# An antibody Fv against the UPF0102 protein HY58_16290

The target, HY58_16290 from Flavihumibacter: MRIHLDTGRSGEKLAAEWLSQRGYTILACNWKYGRKEIDIIASLDNILHFIEVKTRRGHGFGMPEEQVTRKKLKNIKTAAEAYLETFPQWRRVQFDIVSIIYAPGGHNIQLLEDIS

The starting antibody: VH: QVQLVQSGAEVKKPGASVKVSCKASGYTFTDYAIVWVRQAPGQGLEWMGDLYLKRGKAFYSENFKGRVTMTRDTSTSTVYMELSSLRSEDTAVYYCARLVNKKDYLDHWGQGTLVTVSS VL: DIQMTQSPSSLSASVGDRVTITCQASQDIYNYLSWYQQKPGKAPKLLIYYANNLEDGVPSRFSGSGSGQDYTLTISSLQPEDFATYYCLQDSPRTMTFGQGTKLEIK

A model of the two together, with the target as the first chain:
């Protein structure tokens, strides 16, 4: 079977499905505010999560060293503020990373919570 | 009928810690967050933090960050607030209250727990 | 952070009087404001939620109004049991802020 992969977009879809299976309600994917974007916006237990998805290919092991640059985090926070002005009912928010490592035989997904 | 029943009064020395309990009954425990509020003698109400109960996620006031820990035991429907490094200005009545998550108001309150910090 | 200015800090009134207490927020709080009554030695009790919704079991002489930054609690005909301290509360993504309180004394 031949599959044409867009690892960025397929990673975000995989992350959204993984979060949904863990009880998250997916509210938006690729939410845009001007030139800024939030990969996934989701809720769990009335907490709003702004989620950056990072993907990496590896060979057989290794947890990813997830480095979200300070500039990227600042951009995500700016877009999140715009979201909250539109949806002011949200009282508690959290910024997270979903890290995906592709390896022979599958993938490994890790949630890094509360990276602000 | 919704009830929040708190542990009894405590007397502590400066530098000690106190752990106040709040037992919930009459509703599905994990469907609501619990908020902790304190009131020093003759003073107004001060928010300390809140705990979301399905995953035990807490959010703390900056005034208490580093000294307060909020936890729960779902098997006993009980929430705990622990305040460390106590000082005399921590003398207050400590309340737990149920947060209506979708409407952001405190519809039921515990009876309060007096914590006295004295040398 | 959102600042809440509650006024007056205290007032005296007679039974039967109409009493008004106000809270002003430093920015729009979209009606996410509630009112509480506290009697000496007791926990606070919810009166009004979402600016103008009366909580079950609260007498109809209590009402809430306002929008944006300015909110009002009204007691239409003061009763002896209304002697208490009243607080407003706003909730926001980062903080929960009570007004400073209004002590209502019956003459």
């Amino acid at each position: 079977m031949r599959i044409h992969l867009d690892t960025g977009r397929s990673g975000e879809k995989l992350a959204a499905e993984w979060l949904s299976q863990r009880g998250y309600t997916i509210l938006a994917c690729n939410w845009k505010y001007g030139r800024k974007e939030i990969d996934i916006i989701a809720s769990l237990d009335n907490i709003l999560h702004f989620i950056e998805v990072k993907t990496r290919r590896g060979h057989g092991f290794g947890m990813p060293e997830e480095q979200v640059t300070r500039k990227k985090l600042k951009n995500i926070k700016t877009a999140a503020e715009a979201y909250l002005e539109t949806f002011p009912q949200w009282r508690r928010v959290q910024f997270d990373i979903v890290s995906i490592i592709y390896a022979p035989g599958g993938h490994n997904i890790q949630l890094l919570e509360d990276i602000s | 009928q919704v009830q929040l029943v708190q542990s009894g009064a405590e007397v502590k020395k400066p530098g000690a810690s106190v752990k106040v309990s709040c037992k919930a009954s009459g509703y599905t425990f994990t469907d609501y967050a619990i908020v902790w509020v304190r009131q020093a003698p003759g003073q107004g109400l001060e928010w300390m933090g809140d705990l979301y109960l399905k995953r035990g996620k807490a959010f703390y006031s900056e005034n208490f960050k580093g000294r307060v820990t909020m936890t729960r035991d779902t098997s006993t429907s009980t929430v705990y607030m622990e305040l460390s490094s106590l000082r005399s200005e921590d003398t207050a009545v400590y309340y737990c209250a149920r947060l209506v998550n979708k409407k952001d108001y405190l519809d039921h309150w515990g009876q309060g727990t007096l914590v006295t910090v004295s040398s | 952070d959102i600042q809440m200015t509650q006024s007056p800090s205290s007032l005296s009134a007679s039974v039967g009087d109409r009493v008004t207490i106000t809270c002003q927020a430093s920015q729009d709080i979209y009606n996410y404001l509630s009112w509480y009554q506290q009697k000496p030695g007791k926990a606070p009790k919810l009166l009004i939620y979402y600016a103008n919704n009366l909580e079950d079991g609260v007498p109809s002489r209590f009402s809430g109004s306002g929008s944006g930054q300015d909110y009002t609690l009204t007691i239409s005909s003061l009763q002896p049991e209304d002697f208490a301290t009243y607080y407003c509360l706003q909730d926001s993504p980062r903080t929960m802020t009570f007004g400073q309180g209004t002590k209502l004394e019956i003459k």

Our site spanned the target's strand residues I47 and R92, the loop from P88 to R91, and the acidic E113 and D114. CDR-H2 lay against I47 and R92, while CDR-H3 and the light chain met that loop.

H: and L: mark the antibody's heavy and light chains, each numbered sequentially, and unprefixed residues are the target's. Every structure and binding change you will meet was computed, not measured.

## D to Y at position H:50, L to V at H:53

We began in CDR-H2, where H:D50 formed a salt bridge with R92 and H:L53 grazed D45. This variant was predicted to be a far weaker binder than the starting sequence, which remained the parent. No reliable pose emerged, perhaps because tyrosine could not balance R92's charge.

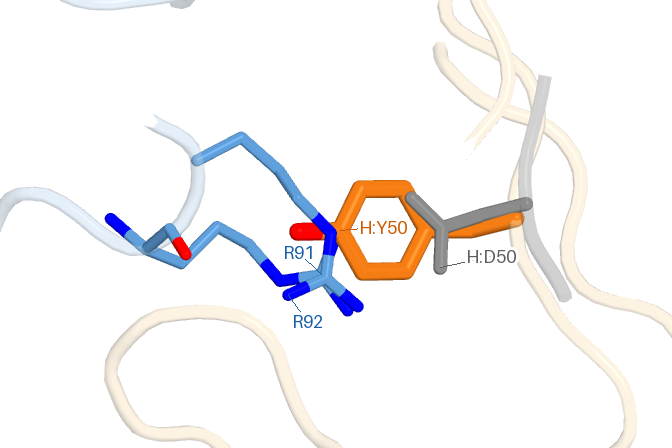
D to Y at H:50 on the parent's pose, near R91 and R92, with the old side chain gray, the new orange and the target blue. Here and below, any dashes link polar atoms that lie close in one sampled model; a bond that most other predictions lack is treated as absent in the text.

## K to E at position H:102, P to Y at L:93

H:K102, in CDR-H3, had no lasting contact, while L:P93, in CDR-L3, rested on R91. With these replacements, predicted affinity climbed, and the variant became the parent sequence.

H:E102 stayed clear of the target, and L:Y93 reached L84. Hydrogen bonds from the H:K54 and L:S92 backbones disappeared. Covering a helix leucine with an aromatic ring may have compensated, though neither replacement was tested alone.

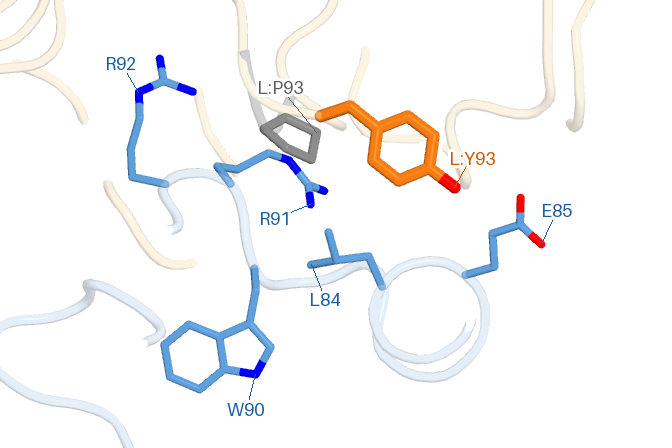
P to Y at L:93, near L84, E85, R91 and R92.

## K to Y at position H:54, D to E at L:91

H:K54 lay against D45. L:D91 had a backbone hydrogen bond to R91 and a salt bridge with R92. Predicted recognition was much poorer, so the parent stayed. The pose was uncertain, but glutamate's extra length may have misplaced the charge, or D45 may have preferred a positive neighbor.

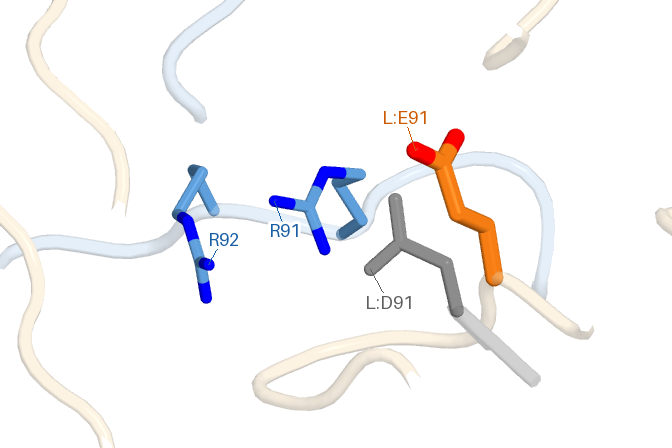
D to E at L:91, near R91 and R92.

## S to Q at position L:92, T to D at L:95

These small CDR-L3 residues only brushed the target, L:S92 at P88, W90 and R91, and L:T95 at R92. The modelled hold loosened sharply, and the pair was dropped. Without a dependable structure, we could only suspect crowding or a distorted loop.

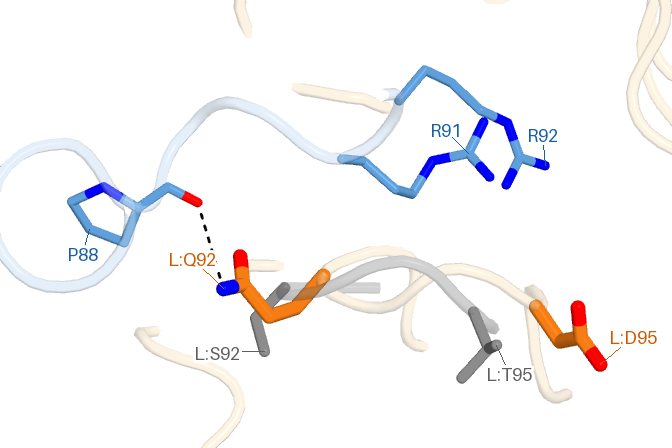
S to Q at L:92 and T to D at L:95, near P88, R91 and R92.

## F to M at position H:59, M to L at L:96

H:F59 packed against I47 and R92, and L:M96 skimmed R92. The predicted outcome was a large loss of binding, leaving the parent in place. No convincing complex formed. Methionine is hydrophobic too, but perhaps could not supply the flat face that suits an arginine.

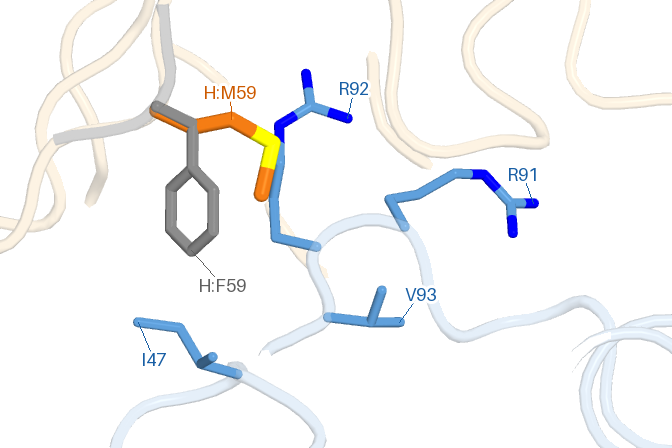
F to M at H:59 on the parent's pose, near I47 and R92.

## Y to Q at position H:52, F to N at H:59

Both CDR-H2 rings covered I47 and R92, and H:Y52 also touched N46. Amides in their place made the binder far less sticky in the prediction, and were not kept. The binding mode was unresolved, and smaller polar groups were plausibly poor partners for I47.

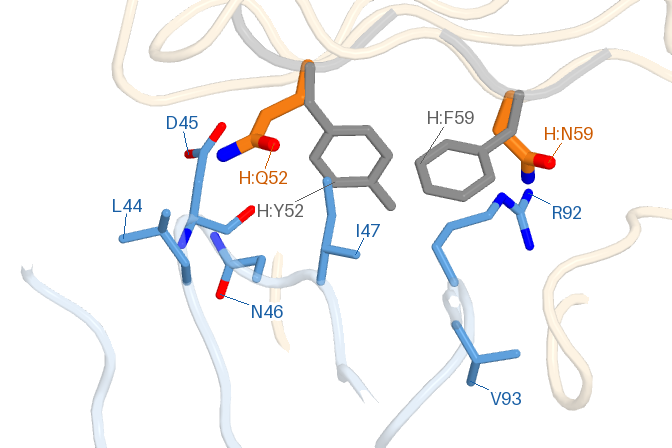
Y to Q at H:52 and F to N at H:59 on the parent's pose, near N46, I47 and R92.

## K to N at position H:57, R to K at L:94

H:K57 lay along I47, hydrogen-bonded to Q94 and paired with D114. L:R94 made backbone hydrogen bonds with R91 and R92. This variant was predicted to be a much weaker binder than the parent, which we retained. No trustworthy pose remained. Asparagine lacks lysine's reach and charge, making the D114 bridge a likely casualty.

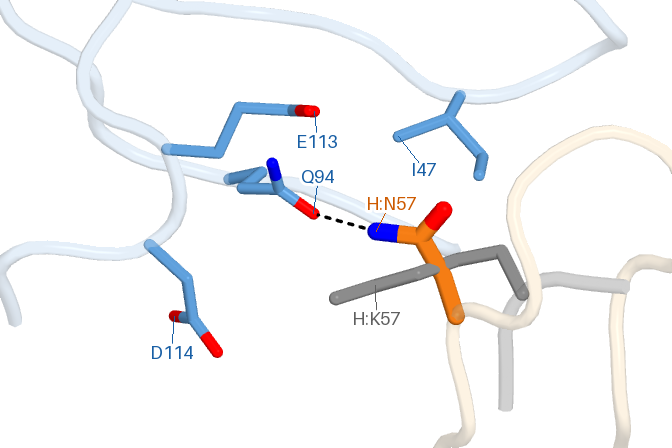
K to N at H:57, near I47, Q94 and D114.

## Y to F at position L:32, D to P at L:91

L:Y32, in CDR-L1, leaned on P88, Q89 and R91, while L:D91 engaged R91 and R92. Predicted affinity fell steeply, so the parent stood. The antibody found no clear placement. Proline removed a charge and constrained the backbone, which seemed more disruptive than losing a hydroxyl.

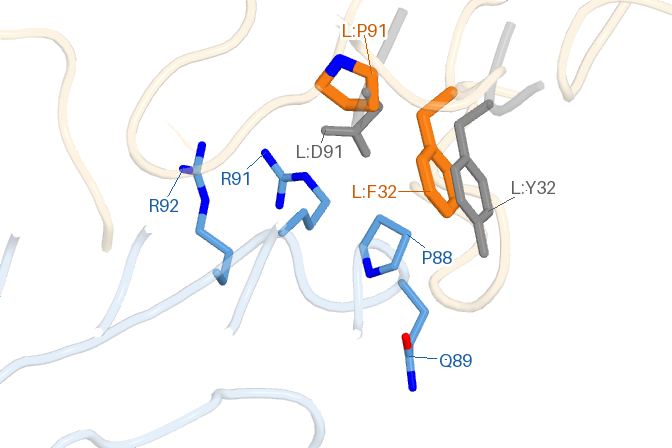
Y to F at L:32 and D to P at L:91, near P88, Q89, R91 and R92.

## F to I at position H:59, D to E at H:104

H:F59 covered I47 and R92, and H:D104, in CDR-H3, formed a salt bridge with R91. Modelled recognition was far poorer, and we kept the parent. There was no credible pose to inspect. Since glutamate preserved the charge, suspicion fell more on the missing ring.

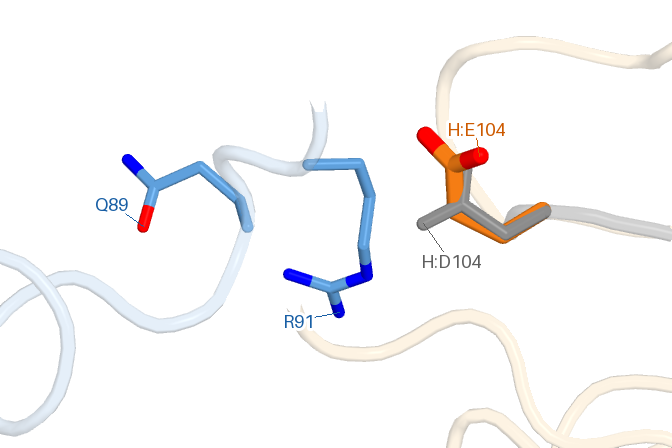
D to E at H:104 on the parent's pose, near Q89 and R91.

## D to Y at position H:104, R to Q at L:94

At stake were H:D104's salt bridge with R91 and L:R94's backbone bonds with R91 and R92. The predicted hold was essentially unchanged, and the parent stayed.

H:Y104 packed against R91 and hydrogen-bonded to the Q89 backbone. L:Q94 kept the backbone bond with R91 but lost the one with R92, and H:K57 let go of the target's Q94. The salt bridge thus appeared replaceable, perhaps offset by the tyrosine's contacts.

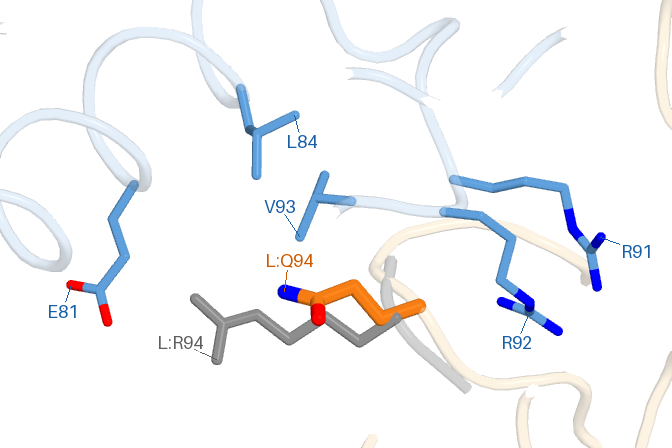
R to Q at L:94, near E81, R91 and R92.

## F to H at position H:59, R to Y at L:94

H:F59 sat on I47 and R92, while L:R94 held R91 and R92 through backbone bonds. The computed outcome was a heavy loss of binding, and the pair was discarded. With no settled pose, the cause stayed open: histidine may have been too polar for I47, or tyrosine too bulky for CDR-L3.

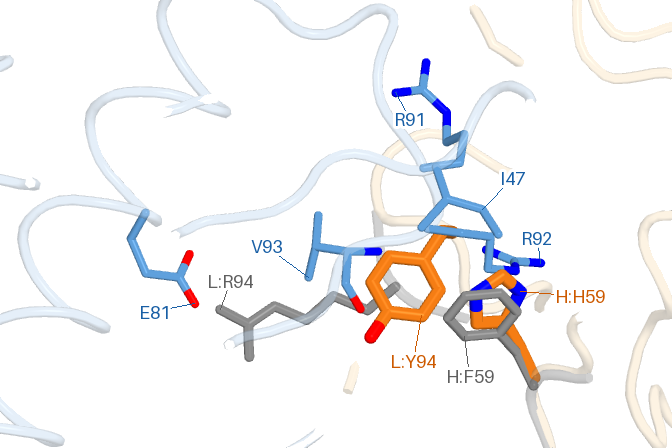
F to H at H:59 and R to Y at L:94 on the parent's pose, near I47, R91 and R92.

## K to L at position H:103, T to S at L:95

H:K103, in CDR-H3, made no persistent contact, and L:T95 grazed R92. These replacements rendered the binder stickier in the prediction, giving us a new parent sequence.

Neither new residue steadily touched the target. Instead, L:S92 regained its backbone bond to R92 and L:Y93 settled against R91. Meanwhile, L:D91 and L:R94 lost backbone bonds to R91, and H:K57 lost its bond to Q94. CDR-L3 may have resettled, but the contacts did not clearly explain the gain.

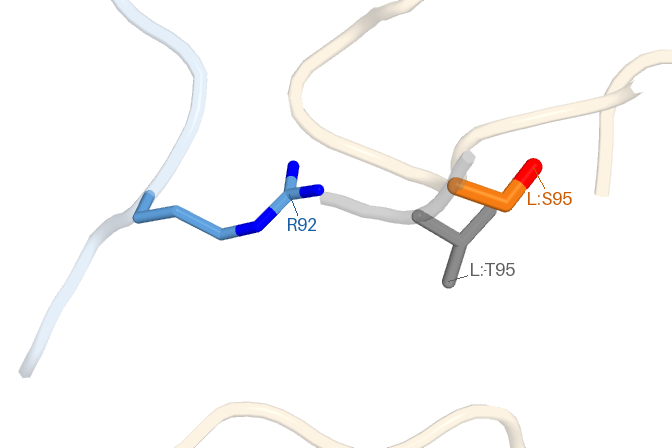
T to S at L:95, near R92.

## D to F at position H:50, S to N at L:92

Both residues held R92, H:D50 by a salt bridge and L:S92 by a backbone hydrogen bond. This variant was predicted to bind far more weakly, so the parent remained. Its pose was unreliable. The pair repeated two earlier changes in kind, a ring for the acid and an amide for the serine, and either might have disturbed R92.

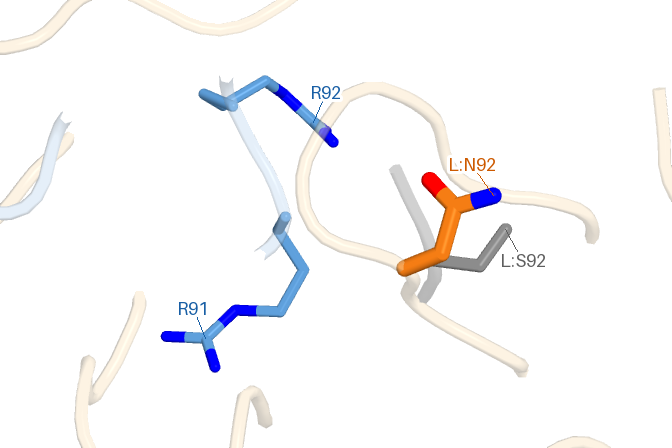
S to N at L:92 on the parent's pose, near R91 and R92.

## F to V at position H:59, Y to I at L:93

H:F59 covered I47 and R92, while L:Y93 now spanned E81, L84 and R91. Predicted affinity dropped greatly, and neither replacement was kept. No firm pose appeared. Short, branched side chains probably could not cover what the rings had.

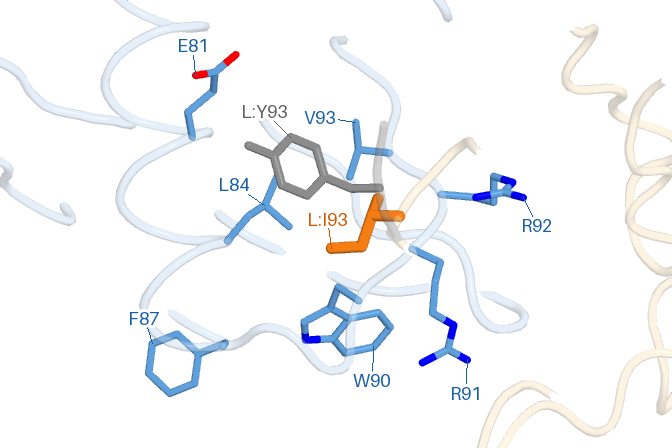
Y to I at L:93 on the parent's pose, near E81, L84 and R91.

## L to F at position H:99, D to R at H:104

In CDR-H3, H:L99 had no regular contact, and H:D104 paired with R91. Predicted recognition was better, and both replacements were carried forward.

H:F99 packed against R91. So did H:R104, despite their like charges, while hydrogen-bonding to the backbone of P88 and Q89. R91 now formed salt bridges with H:D50 and L:D91, which may have eased the repulsion. Added packing and backbone bonds could explain the gain, though we could not separate the replacements.

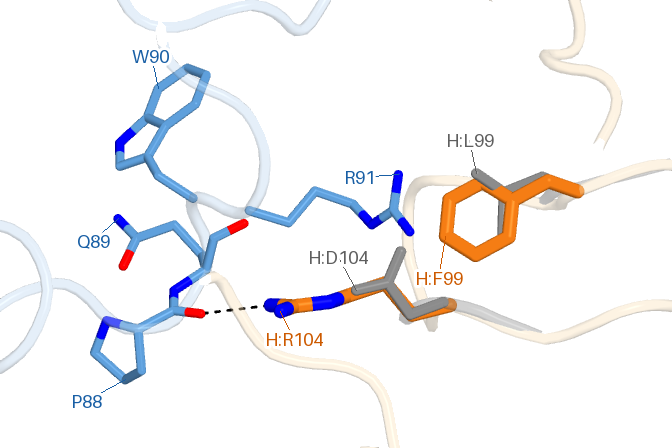
L to F at H:99 and D to R at H:104, near P88, Q89 and R91.

## What this target wants

That last variant was the best overall, predicted to bind far better than the start, with a well-defined interface. It carried H:F99, H:E102, H:L103, H:R104, L:Y93 and L:S95.

Its sequence: VH: QVQLVQSGAEVKKPGASVKVSCKASGYTFTDYAIVWVRQAPGQGLEWMGDLYLKRGKAFYSENFKGRVTMTRDTSTSTVYMELSSLRSEDTAVYYCARFVNELRYLDHWGQGTLVTVSS VL: DIQMTQSPSSLSASVGDRVTITCQASQDIYNYLSWYQQKPGKAPKLLIYYANNLEDGVPSRFSGSGSGQDYTLTISSLQPEDFATYYCLQDSYRSMTFGQGTKLEIK

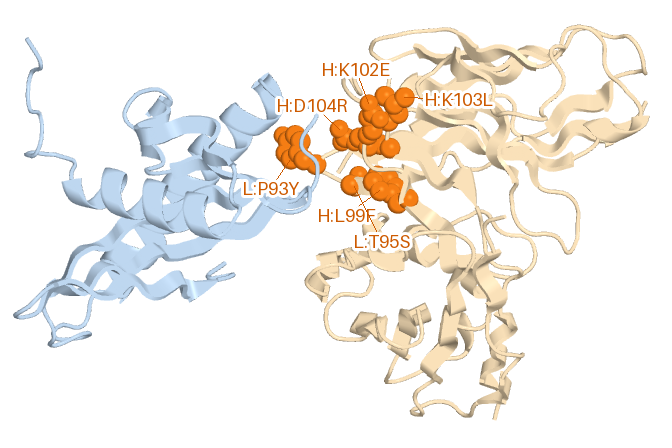
The final complex, with the target pale blue, the antibody pale orange and the replaced side chains as orange spheres.

The predictions favored surrounding R91 and R92 with short acids at H:50 and L:91 and aromatic rings at H:52, H:59 and H:99. Around that core, they favored H:R55 and H:K57 facing E113 and D114, and L:Y93 and L:R94 facing the helix bearing E81, L84 and E85. At H:104, a large side chain that hydrogen-bonded to the target's loop backbone could stand in for an acid.

Because replacements came in pairs, the cautions are inferences. The predictions argued against replacing H:F59, even with another hydrophobic residue, against altering the acids at H:50 and L:91, and against enlarging L:S92.